Mutating a minibinder against a Rieske iron-sulfur protein

The target is the iron-sulfur subunit of ubiquinol-cytochrome c reductase from Alphaproteobacteria, a Rieske protein that passes electrons along the respiratory chain. The site is mostly loops, including a stretch rich in histidine, cysteine and proline, with a few strand residues alongside. All structures and binding changes here are computed, and none has been checked by measurement.

Target sequence: MALSTTDVDISAIKPGQSVTVVWRGKPVFVRHRLPEEIADAAKVNTADLREPETDTQRAKKPEWLVLIGVCTHLGCVPLGQKPADPKGEFGGWFCPCHGSHYDTSGRIRKGPAPSNLPVPPYQFTTDTTVRIG

The starting design, a helical minibinder of 93 residues: MDFDEMYEGFSEEEAEELFAIQQDLFRGFMRNEDADELIERFAEDMDRVSGKVIDFFKFLFKEIVRELENSEDEKKRQLAQLLRRLIRVAEAR

Predicted starting complex, target first:
Amino acid sequence: MALSTTDVDISAIKPGQSVTVVWRGKPVFVRHRLPEEIADAAKVNTADLREPETDTQRAKKPEWLVLIGVCTHLGCVPLGQKPADPKGEFGGWFCPCHGSHYDTSGRIRKGPAPSNLPVPPYQFTTDTTVRIG
Amino acid sequence: MDFDEMYEGFSEEEAEELFAIQQDLFRGFMRNEDADELIERFAEDMDRVSGKVIDFFKFLFKEIVRELENSEDEKKRQLAQLLRRLIRVAEAR
């Protein structure tokens, strides 16, 4: 067992950009969300969600989304990190293996995945550093 | 379901590599790149990775194909066909 953490310098991640880091053998997506993405996430009625969670429960600061990038169906890594990637019908991430669609908060909206992309434990240690773990 | 077990036992270097291989493959597939070219790149990757990474892809692709076997969606049928060929590539190692 390791008390593993990974520090991410977010100062260079511009709005609309995502990076992938490795934490505990898994890809972690760190995204600087566009205002439209934040607004889309906030508009969702949680009664309509397969796994009800508000965007506020998932994002400590609205502009920063931190997700474990492993599809909750069978463990493929969803596409959506690059501008040209398919993002599904809800503007977030699309898993090509079986067609799961995740929204701009990483919540499951369509397809076979049973639950949201998990938010790992993380904190802002400074204005420009996110510590995952 | 918790997929931590699926990713257990990989070094950070192995994890980065398997993510890169997986992403390249599925991006290419989604962009309708030629299947023979995707298979050739995957085969080159399988020649240079550890047996543990090869076993991961065999497991992953078999699980994906099982869930796609009866799909009437043409894109899903194409994916299943591609993945069956990739499984054979991995099994030859």

The binder's first helix sets Phe3, Asp4 and Tyr7 against the target's Lys26, Val70, Leu74 and Gly75. Its second helix runs from the target's Val22, past Val77, to Asp85 and Pro96. The fourth and fifth helices gather around the target's Cys97 and His98. Each variant is compared with the reference, meaning the best design so far, which at first is the starting design.

The predicted effect of E67D on binding is neutral. Glu67, on the binder's fourth helix, rests against the target's His73, Leu74 and His98. Aspartate keeps the charge but is one carbon shorter, and it holds on to Leu74 and His98 while letting go of His73. The lost reach seems to cost little, and the reference is unchanged.

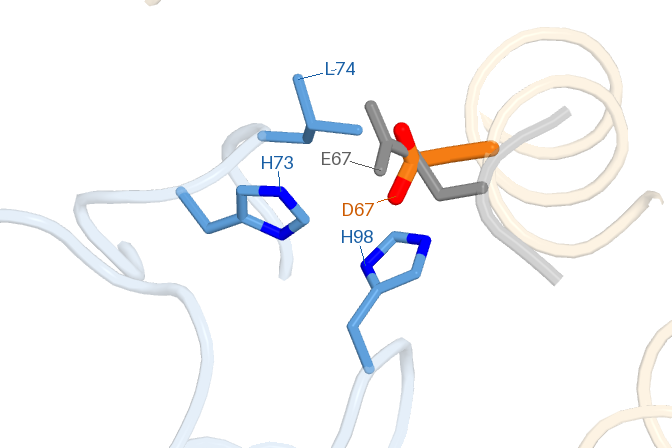
E67D beside the target's His73, Leu74 and His98, with the old side chain in gray, the new one in orange and target residues in blue. In every panel, a dashed line is a polar contact in that particular model; a bond that most other predictions lack is treated as absent in the text.

K76F is expected to raise affinity for the target. Lys76, on the binder's fifth helix, only grazes the target's His98, whereas phenylalanine settles against it. A flat, fairly rigid ring probably covers the histidine better than a flexible, charged chain does. The binder's Gln23 also picks up contact with the target's Val77. This variant becomes the reference.

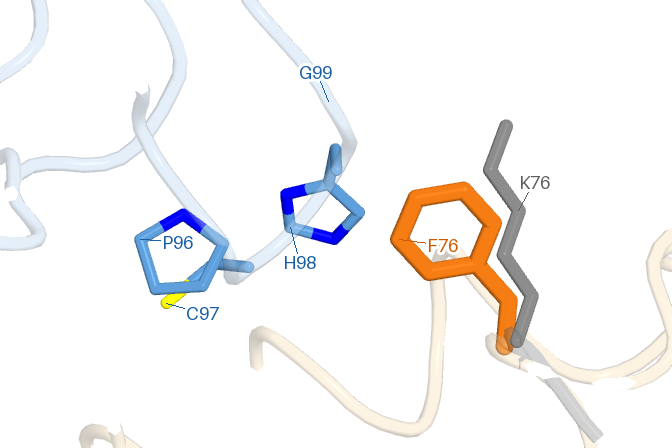
K76F with the target's Pro96, Cys97, His98 and Gly99.

I64V, placed in that reference, shifts predicted binding favorably. Ile64 on the binder's fourth helix touches the target's Cys76, Cys97 and His98, and its backbone hydrogen-bonds to His98. Valine, smaller by one carbon, gives up Cys76 and keeps the rest. Losing a contact does not explain a gain, though the smaller side chain may fit more comfortably here. I64V is carried forward alongside K76F.

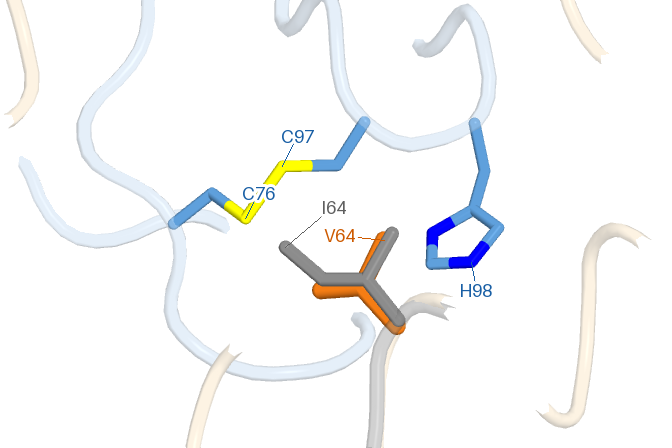
I64V with the target's Cys76, Cys97 and His98.

With M30Y/L68F installed, the design is predicted to be a weaker binder. Met30, on the binder's second helix, lies on a nonpolar patch formed by the target's Pro86, Phe94 and Pro96. Tyrosine adds a hydrogen bond to the Pro96 backbone but loses Pro86. On the fourth helix, Phe68 keeps leucine's contact with the target's His98 and also reaches Cys97.

Meanwhile the binder's Gln23, Arg27 and Phe76 lose their packing against the target's Val77, Leu79 and Cys97, respectively. The bulky rings may be displacing their neighbors, but neither mutation can be blamed individually. Both are dropped.

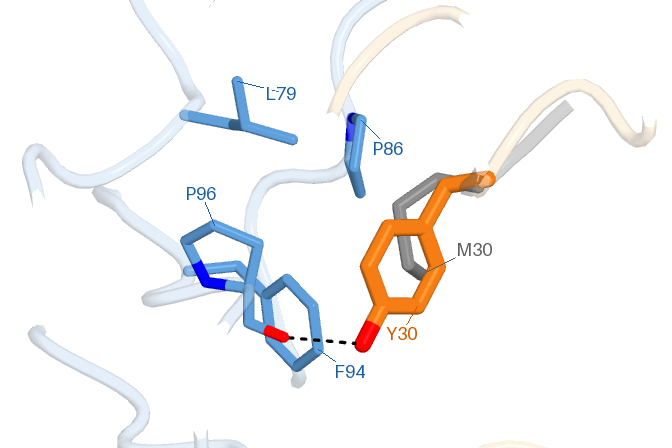
M30Y with the target's Leu79, Pro86, Phe94 and Pro96.

When it comes to A15V/R27E, modelled binding gets far worse. Both positions are on the binder's second helix. Val15 keeps alanine's contact with the target's Val22 and adds Gly25. Arg27 lies along the target's Leu79 and Lys82 and forms a salt bridge with Asp85, despite the like charge of Lys82 nearby. Glutamate inverts this arrangement: it pairs with Lys82, brings a negative charge close to Asp85 and no longer reaches Leu79.

The charge reversal is the more plausible cause, since it sacrifices both the Asp85 pairing and some nonpolar packing, although it is not tested alone. The reference stands.

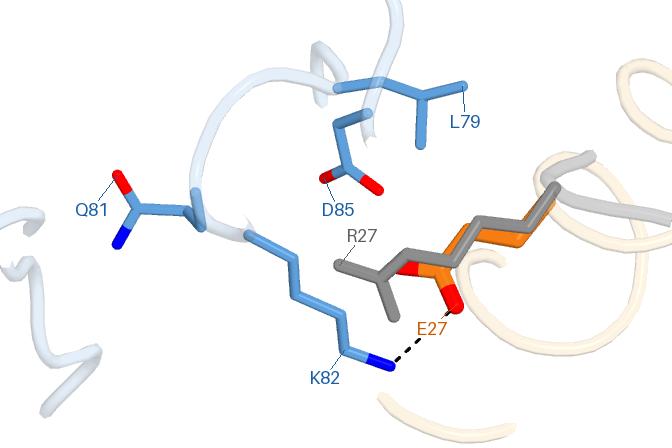
R27E with the target's Leu79, Gln81, Lys82 and Asp85.

The computed effect of D4S/A15L, judged against the reference, is about neutral. On the binder's first helix, serine gives up the salt bridge between Asp4 and the target's Lys26, and simply rests against Lys26 and Val70. Leu15 touches the target's Gly25 in place of Val22. Position 15 can apparently take a larger side chain, at least in this pairing, which adds to the suspicion around R27E. A gain and a loss could also be cancelling out. Neither mutation is kept.

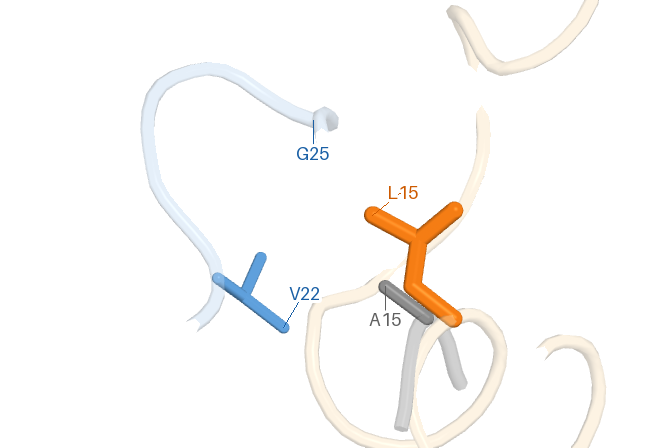
A15L with the target's Val22 and Gly25.

E44R is expected to leave affinity intact. Position 44 is on the binder's third helix, where neither glutamate nor arginine makes lasting contact with the target. Reversing a charge probably matters little when it has no partner across the interface. Glu44 stays.

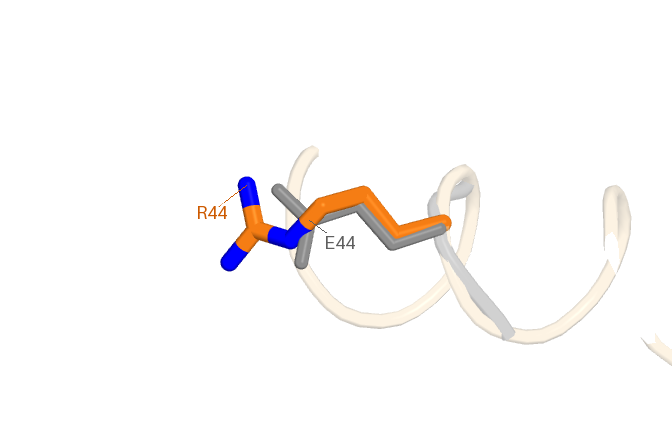
E44R, with no target residue near enough to be drawn.

Placed in the reference, E12Q/F19I moves predicted binding in a favorable direction. Both positions are on the binder's second helix. Gln12 touches the target's Val22 just as glutamate does, but without a charge, which may suit that nonpolar neighbor. Phe19 spreads across the target's Val22, Lys26 and Pro27, while the more compact isoleucine touches only Pro27.

Elsewhere, the binder's Tyr7 gains contact with the target's Pro27, and Met30 with the target's Leu79. The binder's Glu67 trades a hydrogen bond to the target's His73 for packing against it. Removing the ring may let the helices settle more closely, but the credit cannot be divided between the two mutations. Both join the reference.

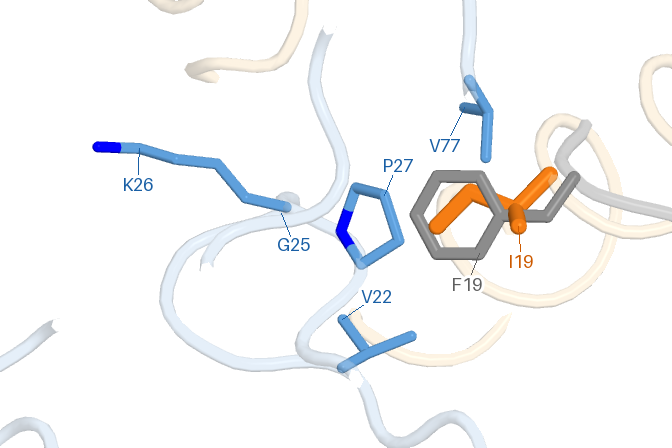
F19I with the target's Val22, Gly25, Lys26, Pro27 and Val77.

With E67D installed in this updated reference, the design is predicted to be an equivalent binder. This time aspartate hydrogen-bonds to the target's His73, where glutamate packs against it, and the contacts with Leu74 and His98 remain. The two ways of meeting the histidine appear to be worth about the same, so Glu67 is retained.

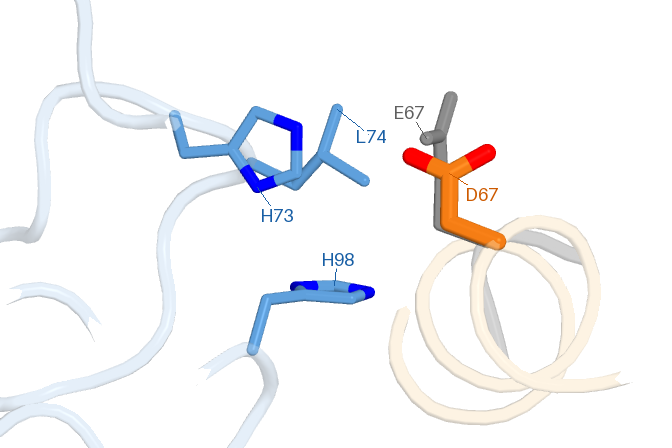
E67D with the target's His73, Leu74 and His98.

As for G9A, modelled binding stays about where it was. Position 9 is in the loop between the binder's first two helices, and neither residue there engages the target. Next door, the binder's Glu8 gains a salt bridge with the target's Arg24, while Phe3 loses contact with the target's His73. These shifts bring no net benefit, and the glycine stays.

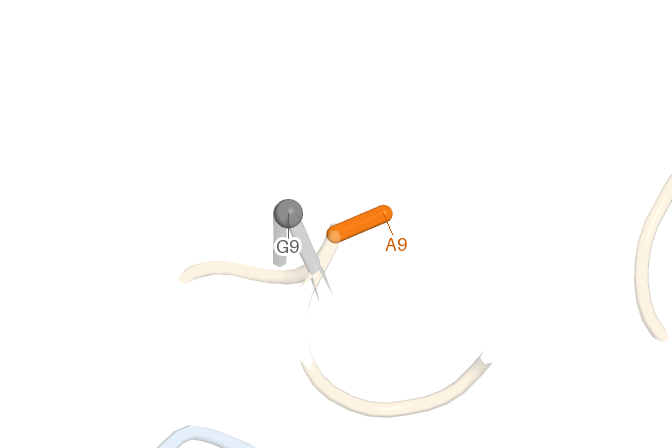
G9A, with no target residue close enough to show.

The predicted effect of L86V is neutral. This position on the binder's fifth helix is off the interface with either side chain. The binder's Glu8 forms salt bridges with the target's Arg24 and Lys26, while its Glu16 and Leu60 slip away from the target's Val22 and Cys76. Nothing at position 86 directly accounts for those changes, and the mutation is set aside.

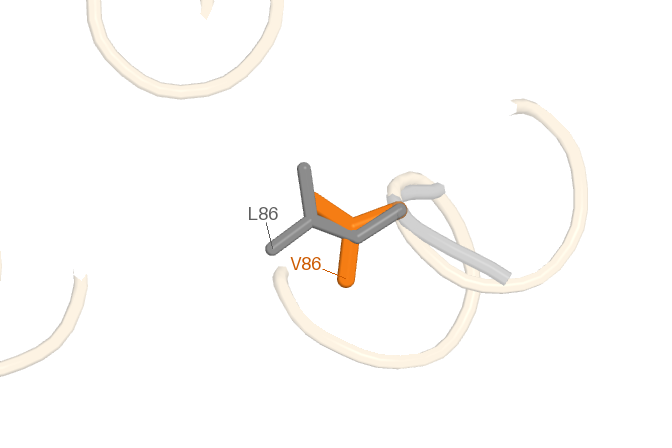
L86V, with no target residue in range to be drawn.

K52L is expected to leave affinity much as it is. Position 52 belongs to the binder's fourth helix, but neither the charged lysine nor the nonpolar leucine holds a contact with the target. The binder's Glu8 again pairs with the target's Arg24 and Lys26. Salt bridges that appear after unrelated mutations, with no predicted gain, are probably loose surface interactions. The reference is unchanged.

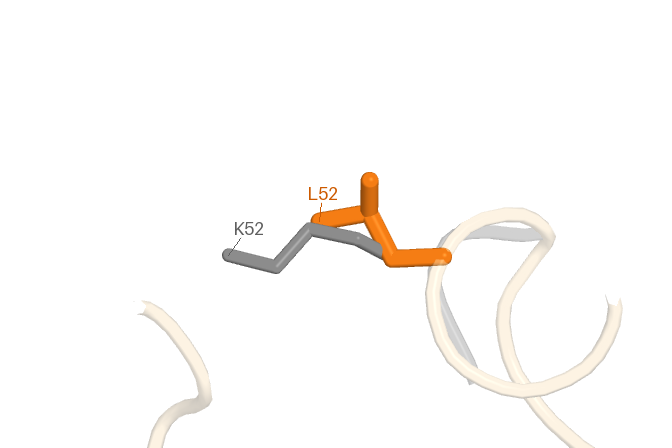
K52L, with no nearby target residue to show.

I39V, placed in the reference, leaves computed binding where it was. This is the same trimming as I64V, but on the binder's third helix, where neither side chain engages the target. The value of removing a carbon seems to depend on what surrounds it. Ile39 stays.

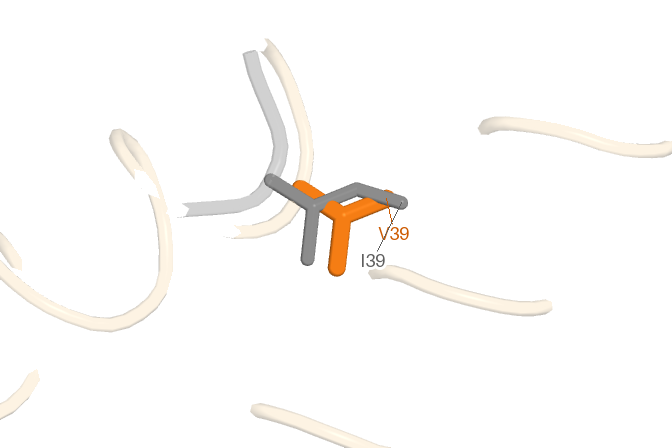
I39V, with no target residue near enough to appear.

With E44R installed in the current reference, the design is again predicted to bind about equally well. The binder's third helix still offers this side chain no steady partner on the target, whichever charge it carries. The mutation is not adopted.

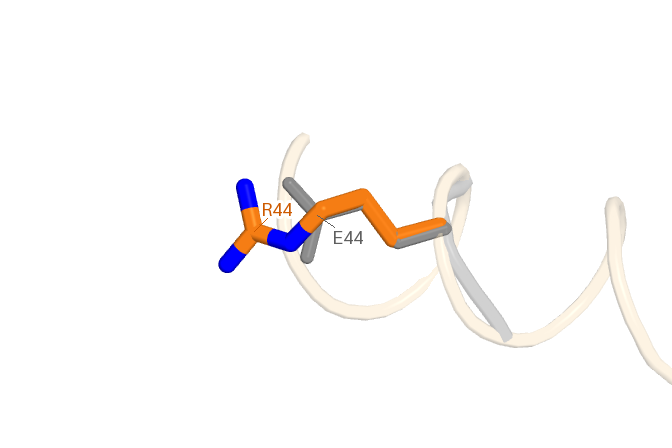
E44R, with no target residue within drawing range.

Turning to N32G/E67D, predicted binding holds steady. Position 32, in the loop after the binder's second helix, makes no sustained target contact as asparagine or glycine. The binder's Asp67 hydrogen-bonds to the target's His73 and rests on Leu74 and His98, as it does when introduced alone in this reference. The glycine appears to add nothing, and neither mutation is kept.

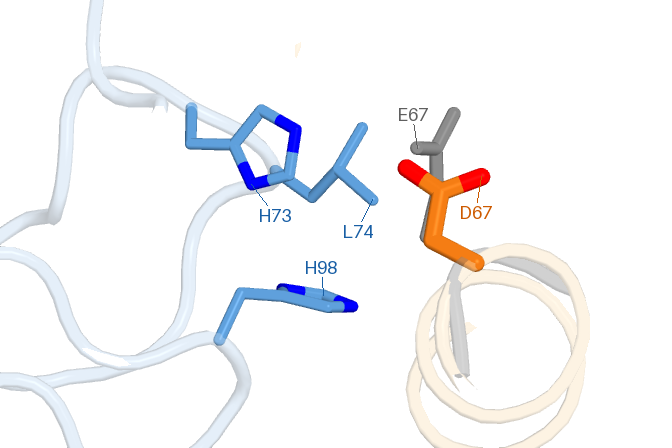
E67D, from the N32G/E67D variant, with the target's His73, Leu74 and His98.

The modelled effect of E67D/N70D is neutral. The binder's Asp67 once more swaps packing on the target's His73 for a hydrogen bond. Position 70, in the loop after the binder's fourth helix, stays clear of the target, so its new negative charge has nothing to pair with there. The reference stands.

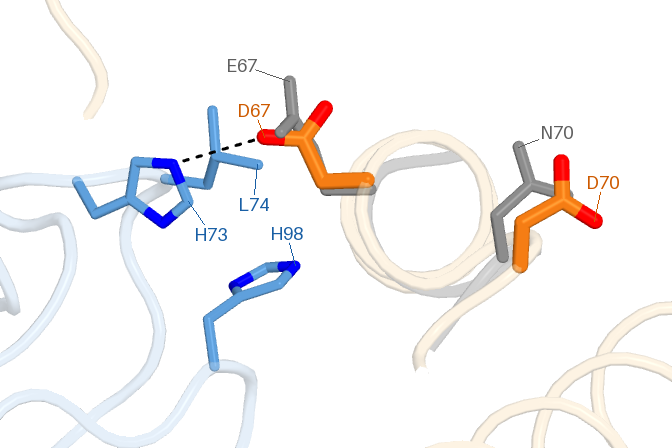
E67D/N70D with the target's His73, Leu74 and His98.

The best design overall carries E12Q, F19I, I64V and K76F. It is predicted to bind far better than the starting design, and its interface is modelled with confidence.

Its sequence: MDFDEMYEGFSQEEAEELIAIQQDLFRGFMRNEDADELIERFAEDMDRVSGKVIDFFKFLFKEVVRELENSEDEKFRQLAQLLRRLIRVAEAR

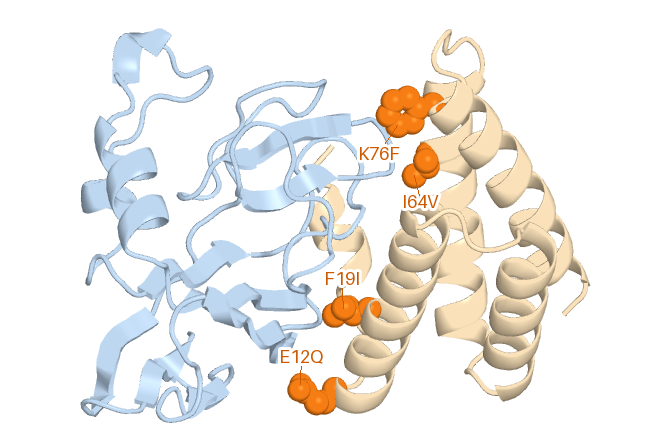
The whole final complex, with the target in pale blue, the binder in pale orange and side chains that differ from the start as orange spheres.

For this target, the predictions favor close, mostly nonpolar cover around its Cys97 and His98. On the binder, that means an aromatic ring at position 76 and a compact valine at 64, supported by Phe26, Leu68 and Leu79. Position 67, beside the target's His73, accepts either acidic residue. Near the target's Val22 and Pro27, uncharged Gln12 and the smaller Ile19 are favored as a pair.

The rest of the modelled interface relies on the binder's Phe3 and Tyr7 around the target's Gly75, and on its Gln22 and Gln23 hydrogen-bonding to the backbone of the target's Val77 and Pro78, though none of these is varied. The predictions also favor keeping the binder's flexible Met30 on the target's Pro86, Phe94 and Pro96, and its long, positive Arg27 reaching across to Asp85.

The changes to avoid, each seen only as a pair, are large rings at binder positions 30 and 68 and, above all, glutamate at 27 with valine at 15, where the acid is the likelier problem. The mutations tried away from the interface offer no predicted gain.